Scientist: The target is bL28, a protein of the large ribosomal subunit, and the binder is a nanobody, numbered sequentially along its chain.

Target sequence: MSRKCEFCGKEPHVGNNVSHANNKTKRLWYPNLQTVRHMDKSGAVRRVKACTRCIRTGLVVKPA

Starting nanobody: QVQLQESGGGLVQAGGSLRLSCAASGRTDNIFMMGWYRQAPGKERELVATIASYGPTNYADSVRGRFTIARDNAKNTVYLQMNSLNPEDTAVYYCNAASRDRDTGRDEDYWGQGTQVTVSS

Structure prediction before any mutation:
Amino acid sequence: MSRKCEFCGKEPHVGNNVSHANNKTKRLWYPNLQTVRHMDKSGAVRRVKACTRCIRTGLVVKPA
Amino acid sequence: QVQLQESGGGLVQAGGSLRLSCAASGRTDNIFMMGWYRQAPGKERELVATIASYGPTNYADSVRGRFTIARDNAKNTVYLQMNSLNPEDTAVYYCNAASRDRDTGRDEDYWGQGTQVTVSS
Repeated sequence: MSRKCEFCGKEPHVGNNVSHANNKTKRLWYPNLQTVRHMDKSGAVRRVKACTRCIRTGLVVKPA
Repeated sequence: QVQLQESGGGLVQAGGSLRLSCAASGRTDNIFMMGWYRQAPGKERELVATIASYGPTNYADSVRGRFTIARDNAKNTVYLQMNSLNPEDTAVYYCNAASRDRDTGRDEDYWGQGTQVTVSS
């Protein structure tokens, strides 16, 4: 819940992280989320969790 | 592996409209963002419009108010409705899909082959 991007839905994911020798270990991958202030179209500002991709592509509108 | 098929480009007079389509196929379940980019001769590819899987959109300032990106979830297809076209919009338009790598969770980008949009004066 708190580890999900509010714009694109990235969340912790179980993946095959080939870490040790031939012992494939399933690991949680965590998205790079930041808590940032976001101004919506009405001008209201709230704190949101967003991945760096969504921040860089301008989906997060920072207040002035 | 994701494959993207663009369509809808062509020649149009200034003031006209076009609607681009991009259908995604293959391993589409991890796509979290789709968008349109364009590249005019001698210029770098630039973002035109993007849509994230939860619905938020963004547009380049040069197209805001004239272009609309929309997604049809049932068809894994995004559209770019381009209105009030002018010659400066002339470019090859590329569809982009960003997907999470199933094993590492890193972003993977897939691109279509591009569709030409030419706006005559």

What is the site like?

Colleague: It includes a target loop carrying F7, C8 and K10, strands carrying H13 and W29, and a helix carrying R53. The nanobody's CDR2 meets F7 and C8, while CDR1 and CDR3 reach K10 and R53. All structures and binding effects here are predictions and may be mistaken.

Scientist: What does T57I+D109F do to the starting nanobody?

Colleague: It is predicted to be strongly deleterious. Binder T57, in CDR2, only grazes target L59, but D109, in CDR3, forms a salt bridge with target R53. The design has no reliable placement. Phenylalanine cannot pair with a positive charge, which plausibly contributes.

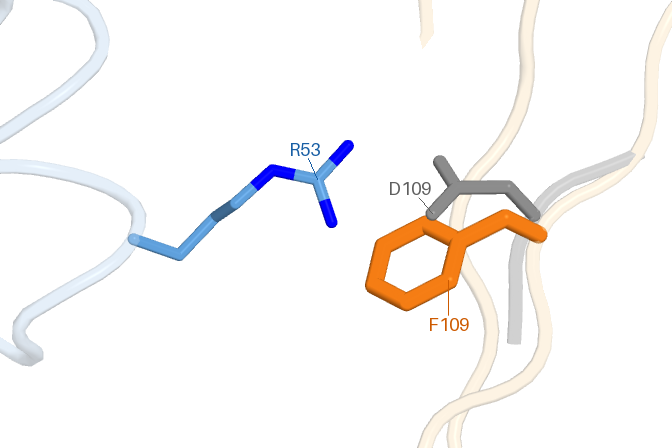
D109F beside target R53, overlaid on the earlier design's pose, with the old side chain gray, the new one orange and target residues blue. Only one of the repeated predictions is pictured each time, with dashes for its possible hydrogen bonds; only those that persist from model to model count as bonds in the text.

Scientist: And M33I+N58R?

Colleague: That is expected to hurt. M33, in CDR1, rests against target R53, C54 and T57, and N58, in CDR2, hydrogen-bonds to the backbone of target T57. Branched isoleucine may fit less well than flexible methionine, but the pose is too uncertain to tell.

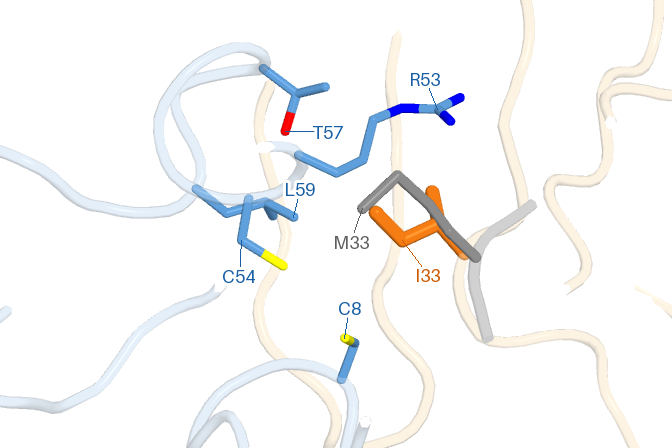
M33I with target R53, C54 and T57.

Scientist: What about N58R+R100K?

Colleague: This is predicted to be neutral, so the parent sequence stays. R58 keeps asparagine's backbone bond, which casts suspicion on M33I in the previous design. In CDR3, R100 lies against target K10 and bonds to the target's E11 backbone, whereas K100 leans on target H13. Small gains at target T57 and N16 may compensate.

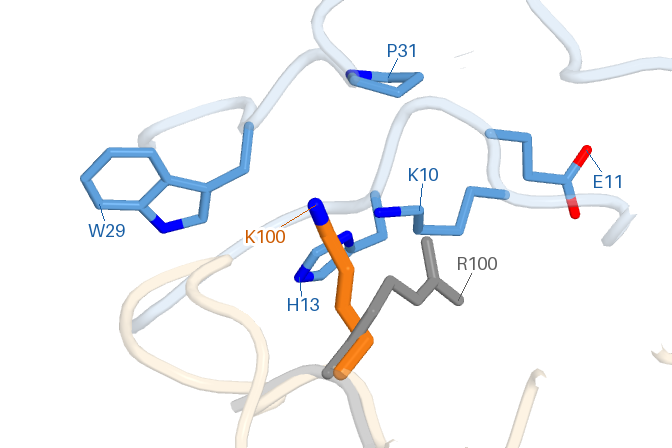
R100K with target K10, E11 and H13.

Scientist: How does R100Y+D103Y fare?

Colleague: The modelled interaction is about unchanged. Y100 loses the bond to target E11 but lies against target K10 and W29. Y103, also in CDR3, contacts target N16, which aspartate only brushes. Meanwhile binder R102 swaps its bond with target H13 for simple contact, so gains and losses may cancel.

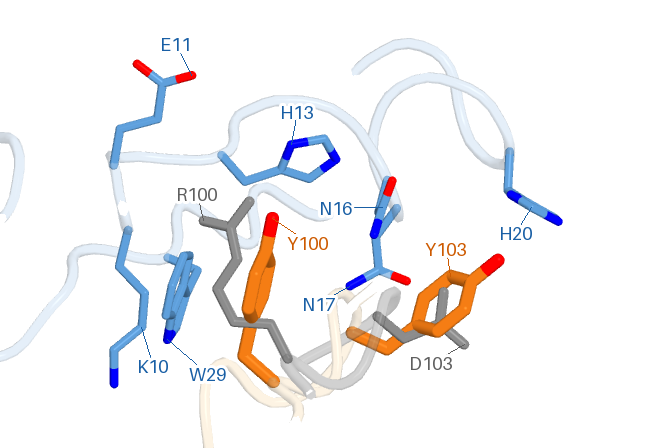
R100Y+D103Y with target K10, N16 and W29.

Scientist: And Y54G+G105L?

Colleague: The modelled interaction gets weaker, with no dependable pose. Y54, in CDR2, spreads over target K4 and E6 through G9, and shares a backbone hydrogen bond with target F7. Glycine removes the ring and loosens the backbone, a likely cost, although adding leucine in CDR3 near target W29 could also matter.

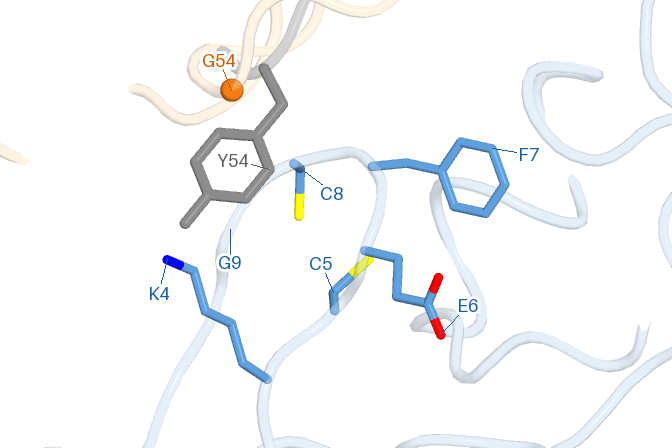
Y54G with the target loop from K4 to G9.

Scientist: What happens with D103L+G105T?

Colleague: It comes out behind in the prediction. These CDR3 residues only skim the target, D103 at G15 and N16, and G105 at W29. The design cannot be placed confidently, and such light contacts don't explain the loss. Perhaps the loop's shape depends on glycine.

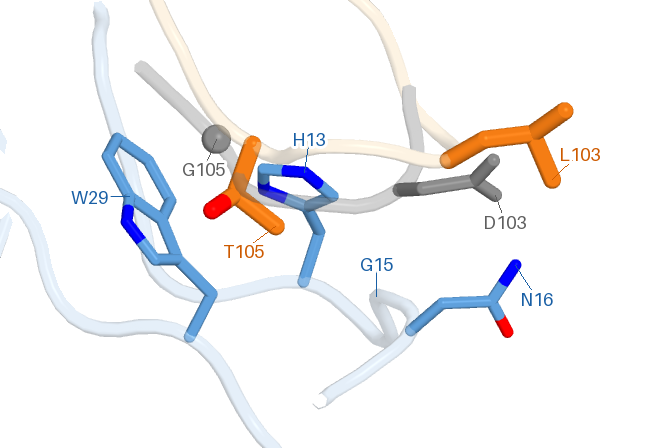
D103L+G105T with target G15, N16 and W29.

Scientist: How about F32Y+T104N?

Colleague: The pair is expected to hurt. F32, in CDR1, nestles against target C8, K10 and R53, while T104, in CDR3, just grazes target W29. An added hydroxyl might be awkward in F32's setting, but the pose is uncertain and either replacement could be responsible.

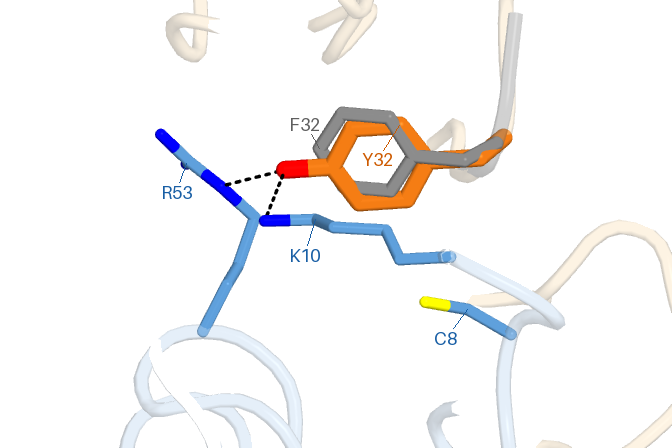
F32Y with target C8, K10 and R53.

Scientist: And G55F+R100Y?

Colleague: It falls far behind in the prediction, without a trustworthy pose. R100Y has already appeared in a neutral design, so G55F is the likelier cause. Binder G55 sits in CDR2 at the edge of target F7, where a bulky ring could crowd the interface or distort the loop.

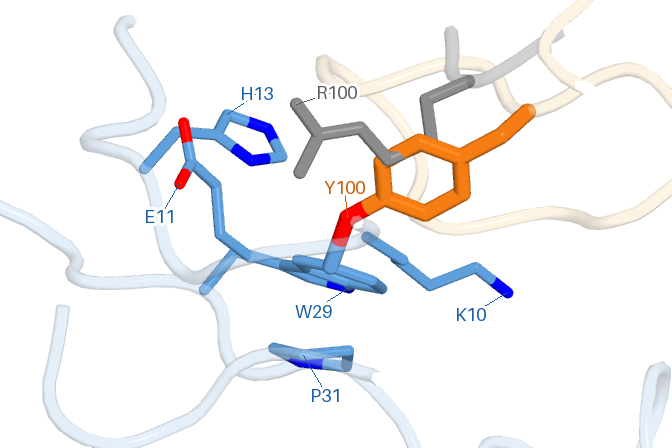
R100Y with target K10, E11 and W29.

Scientist: What does N58K+R102Y do?

Colleague: It comes out ahead in the prediction and becomes the parent sequence. In CDR3, R102's backbone bonds to target H13, whereas Y102 lies against H13 and bonds through its backbone to target W29. An aromatic side chain may suit these ring-bearing neighbours. K58 still touches target G58 but gives up the bond to target T57, and binder M33 loses target R53. Neither replacement can be credited alone.

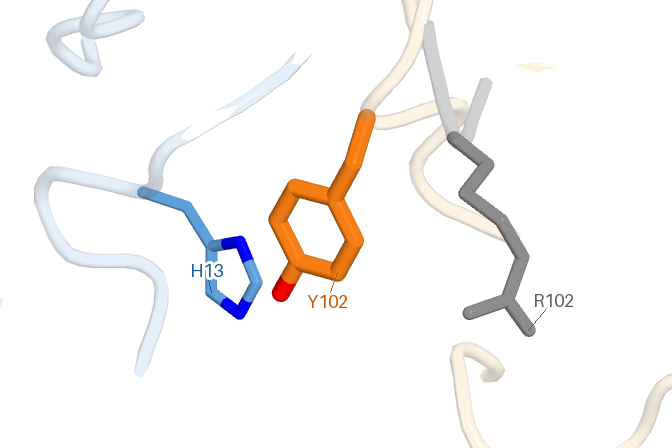
R102Y beside target H13.

Scientist: From that parent sequence, what about K58N+T104S?

Colleague: The modelled interaction gets weaker. N58 regains the backbone bond to target T57, binder M33 returns to target R53, and binder Y54 gains a bond to target K4. S104 skims target W29 as threonine does. These contacts don't explain the decline, so an extra hydrogen bond is no guarantee.

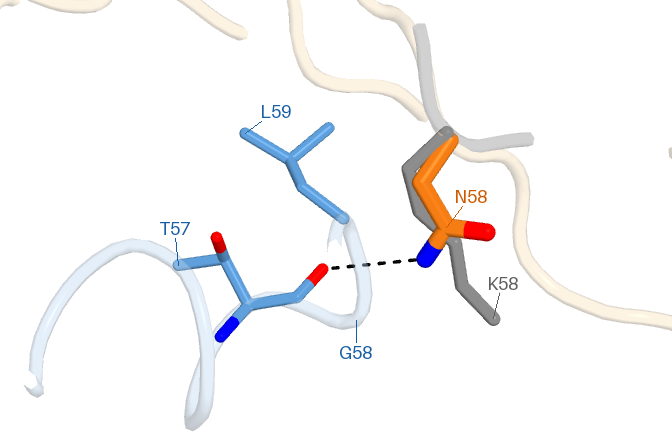
K58N with target T57, G58 and L59.

Scientist: And R100D+G105P?

Colleague: That is predicted to be deleterious. D100 stays against target K10, but forms no salt bridge with it and loses the bond to target E11. P105 makes fuller contact with target W29 than glycine does, yet its rigid ring may constrain CDR3 unfavorably.

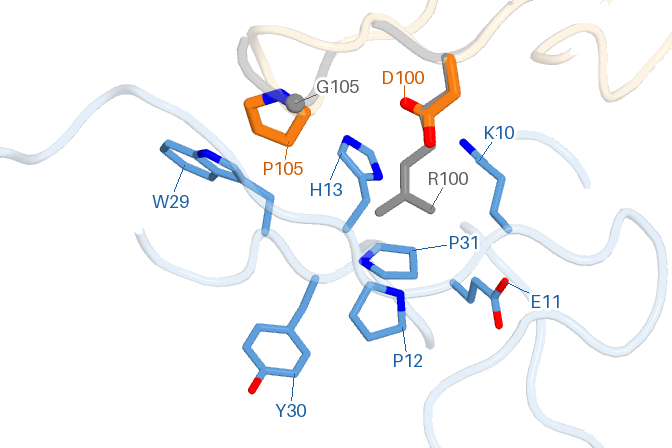
R100D+G105P with target K10, E11 and W29.

Scientist: How does M33N+R100Q do?

Colleague: It is expected to hurt. M33 rests on target C54, while the shorter, polar asparagine only brushes target C8, C54 and L59. Q100 retains target K10 but not the bond to E11. Losing nonpolar contact in CDR1 is one reasonable explanation.

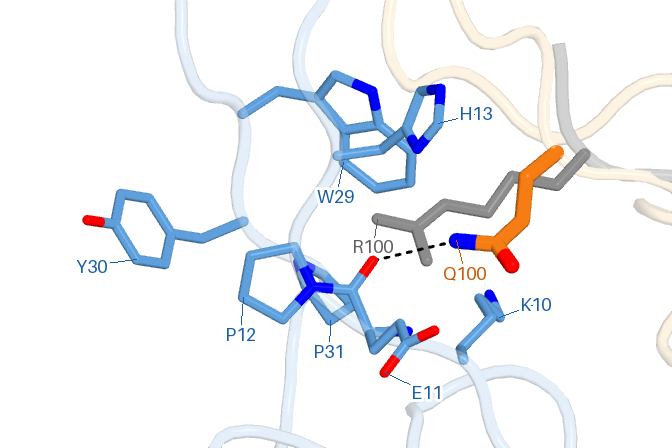
R100Q with target K10 and E11.

Scientist: What about A52T+E108I?

Colleague: This is predicted to be beneficial, and both replacements enter the parent sequence. In CDR2, A52 touches target C8, while T52 also contacts target F7 and hydrogen-bonds to its backbone, a good use of a small hydroxyl-bearing side chain. Binder Y54 trades its backbone bond with F7 for a bond to target K4, and binder M33 leaves target C54. Position 108, in CDR3, has no lasting target contact either way, so T52 offers the clearer explanation, though an indirect effect of I108 remains possible.

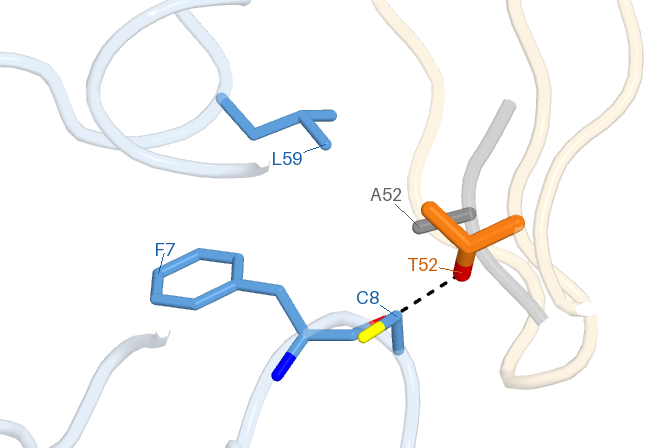
A52T with target F7 and C8.

Scientist: And F32W+T104H?

Colleague: The modelled interaction gets much weaker. W32 keeps phenylalanine's partners, target C8, K10 and R53, while H104 loses the faint touch on target W29. Binder D103 gains target N16, but binder D107, in CDR3, loses its salt bridge with target R53. The larger ring may disturb that charge pairing.

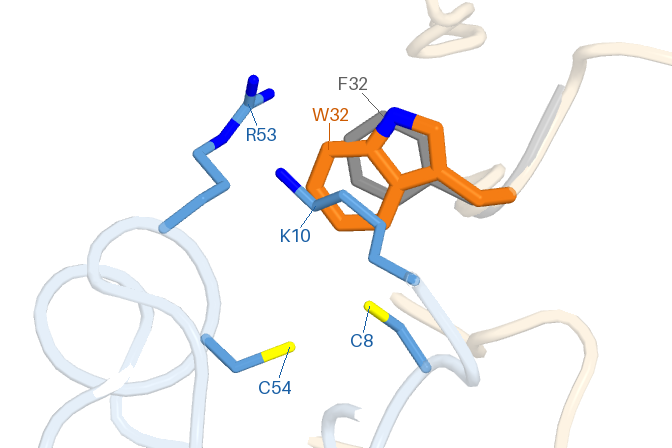
F32W with target C8, K10 and R53.

Scientist: What happens with R100H+D107S?

Colleague: It is expected to hurt a great deal. D107 pairs with both target K10 and R53, whereas uncharged serine merely grazes K10. H100 also retreats from K10. Since position 100 changes in neutral designs too, the missing salt bridges are the stronger suspect.

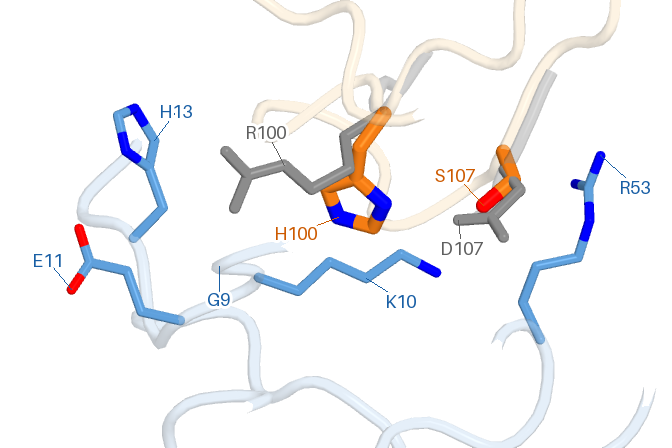
R100H+D107S with target K10 and R53.

Scientist: And A98V+R100I?

Colleague: The pair is expected to help and is carried forward. In CDR3, A98 hardly reaches target R53, while the larger valine sits against it. I100 exchanges arginine's contact with target K10 for one with target W29. Binder M33 regains R53, although binder Y102 loses its backbone bond to W29. Better nonpolar fit and less positive charge near K10 may both contribute.

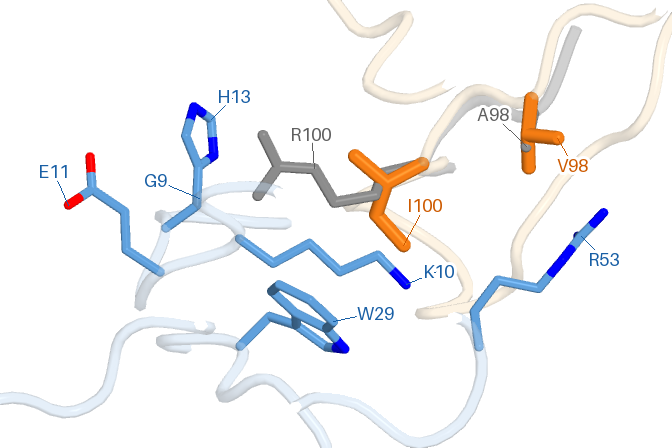
A98V+R100I with target K10, W29 and R53.

Scientist: Which design is best overall?

Colleague: That one, carrying A52T+N58K+A98V+R100I+R102Y+E108I. It comes out far ahead of the start in the prediction, with moderate confidence in its interface.

Final nanobody: QVQLQESGGGLVQAGGSLRLSCAASGRTDNIFMMGWYRQAPGKERELVATITSYGPTKYADSVRGRFTIARDNAKNTVYLQMNSLNPEDTAVYYCNAVSIDYDTGRDIDYWGQGTQVTVSS

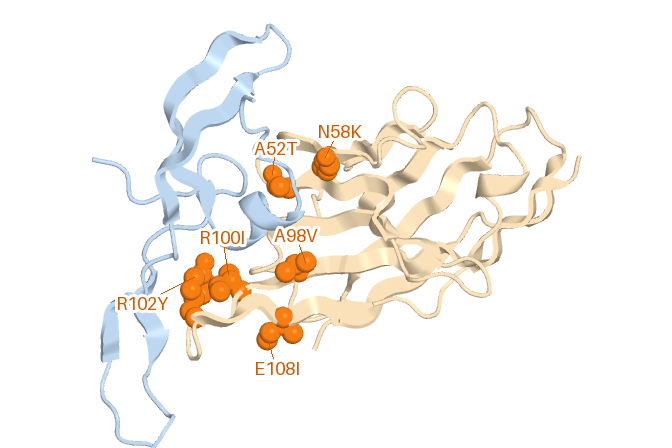
The final complex, with the target pale blue, the binder pale orange and side chains that differ from the start as orange spheres.

Scientist: So what does this target want from a binder?

Colleague: The predictions favor acidic residues at binder 107 and 109, with D107 pairing with target K10 and R53, and D109 with R53. Around those charges they favor moderately sized nonpolar side chains: F32, M33 and V98 all lie against target R53.

At the target's F7 and C8 loop, they favor small hydrogen-bonding residues, binder T52 and S53, flanked by the Y54 ring and P56. Binder K58 lies against target G58 and L59. On the target's strands, nonpolar I100 meets W29, aromatic Y102 covers H13 and W29, and D103 bonds to the N16 backbone.

The predictions argue against removing either of the salt-bridging aspartates, enlarging F32, replacing M33, stripping the ring from Y54, or replacing G55 or G105. Because every design changes two residues together, these preferences remain inferences about the individual positions.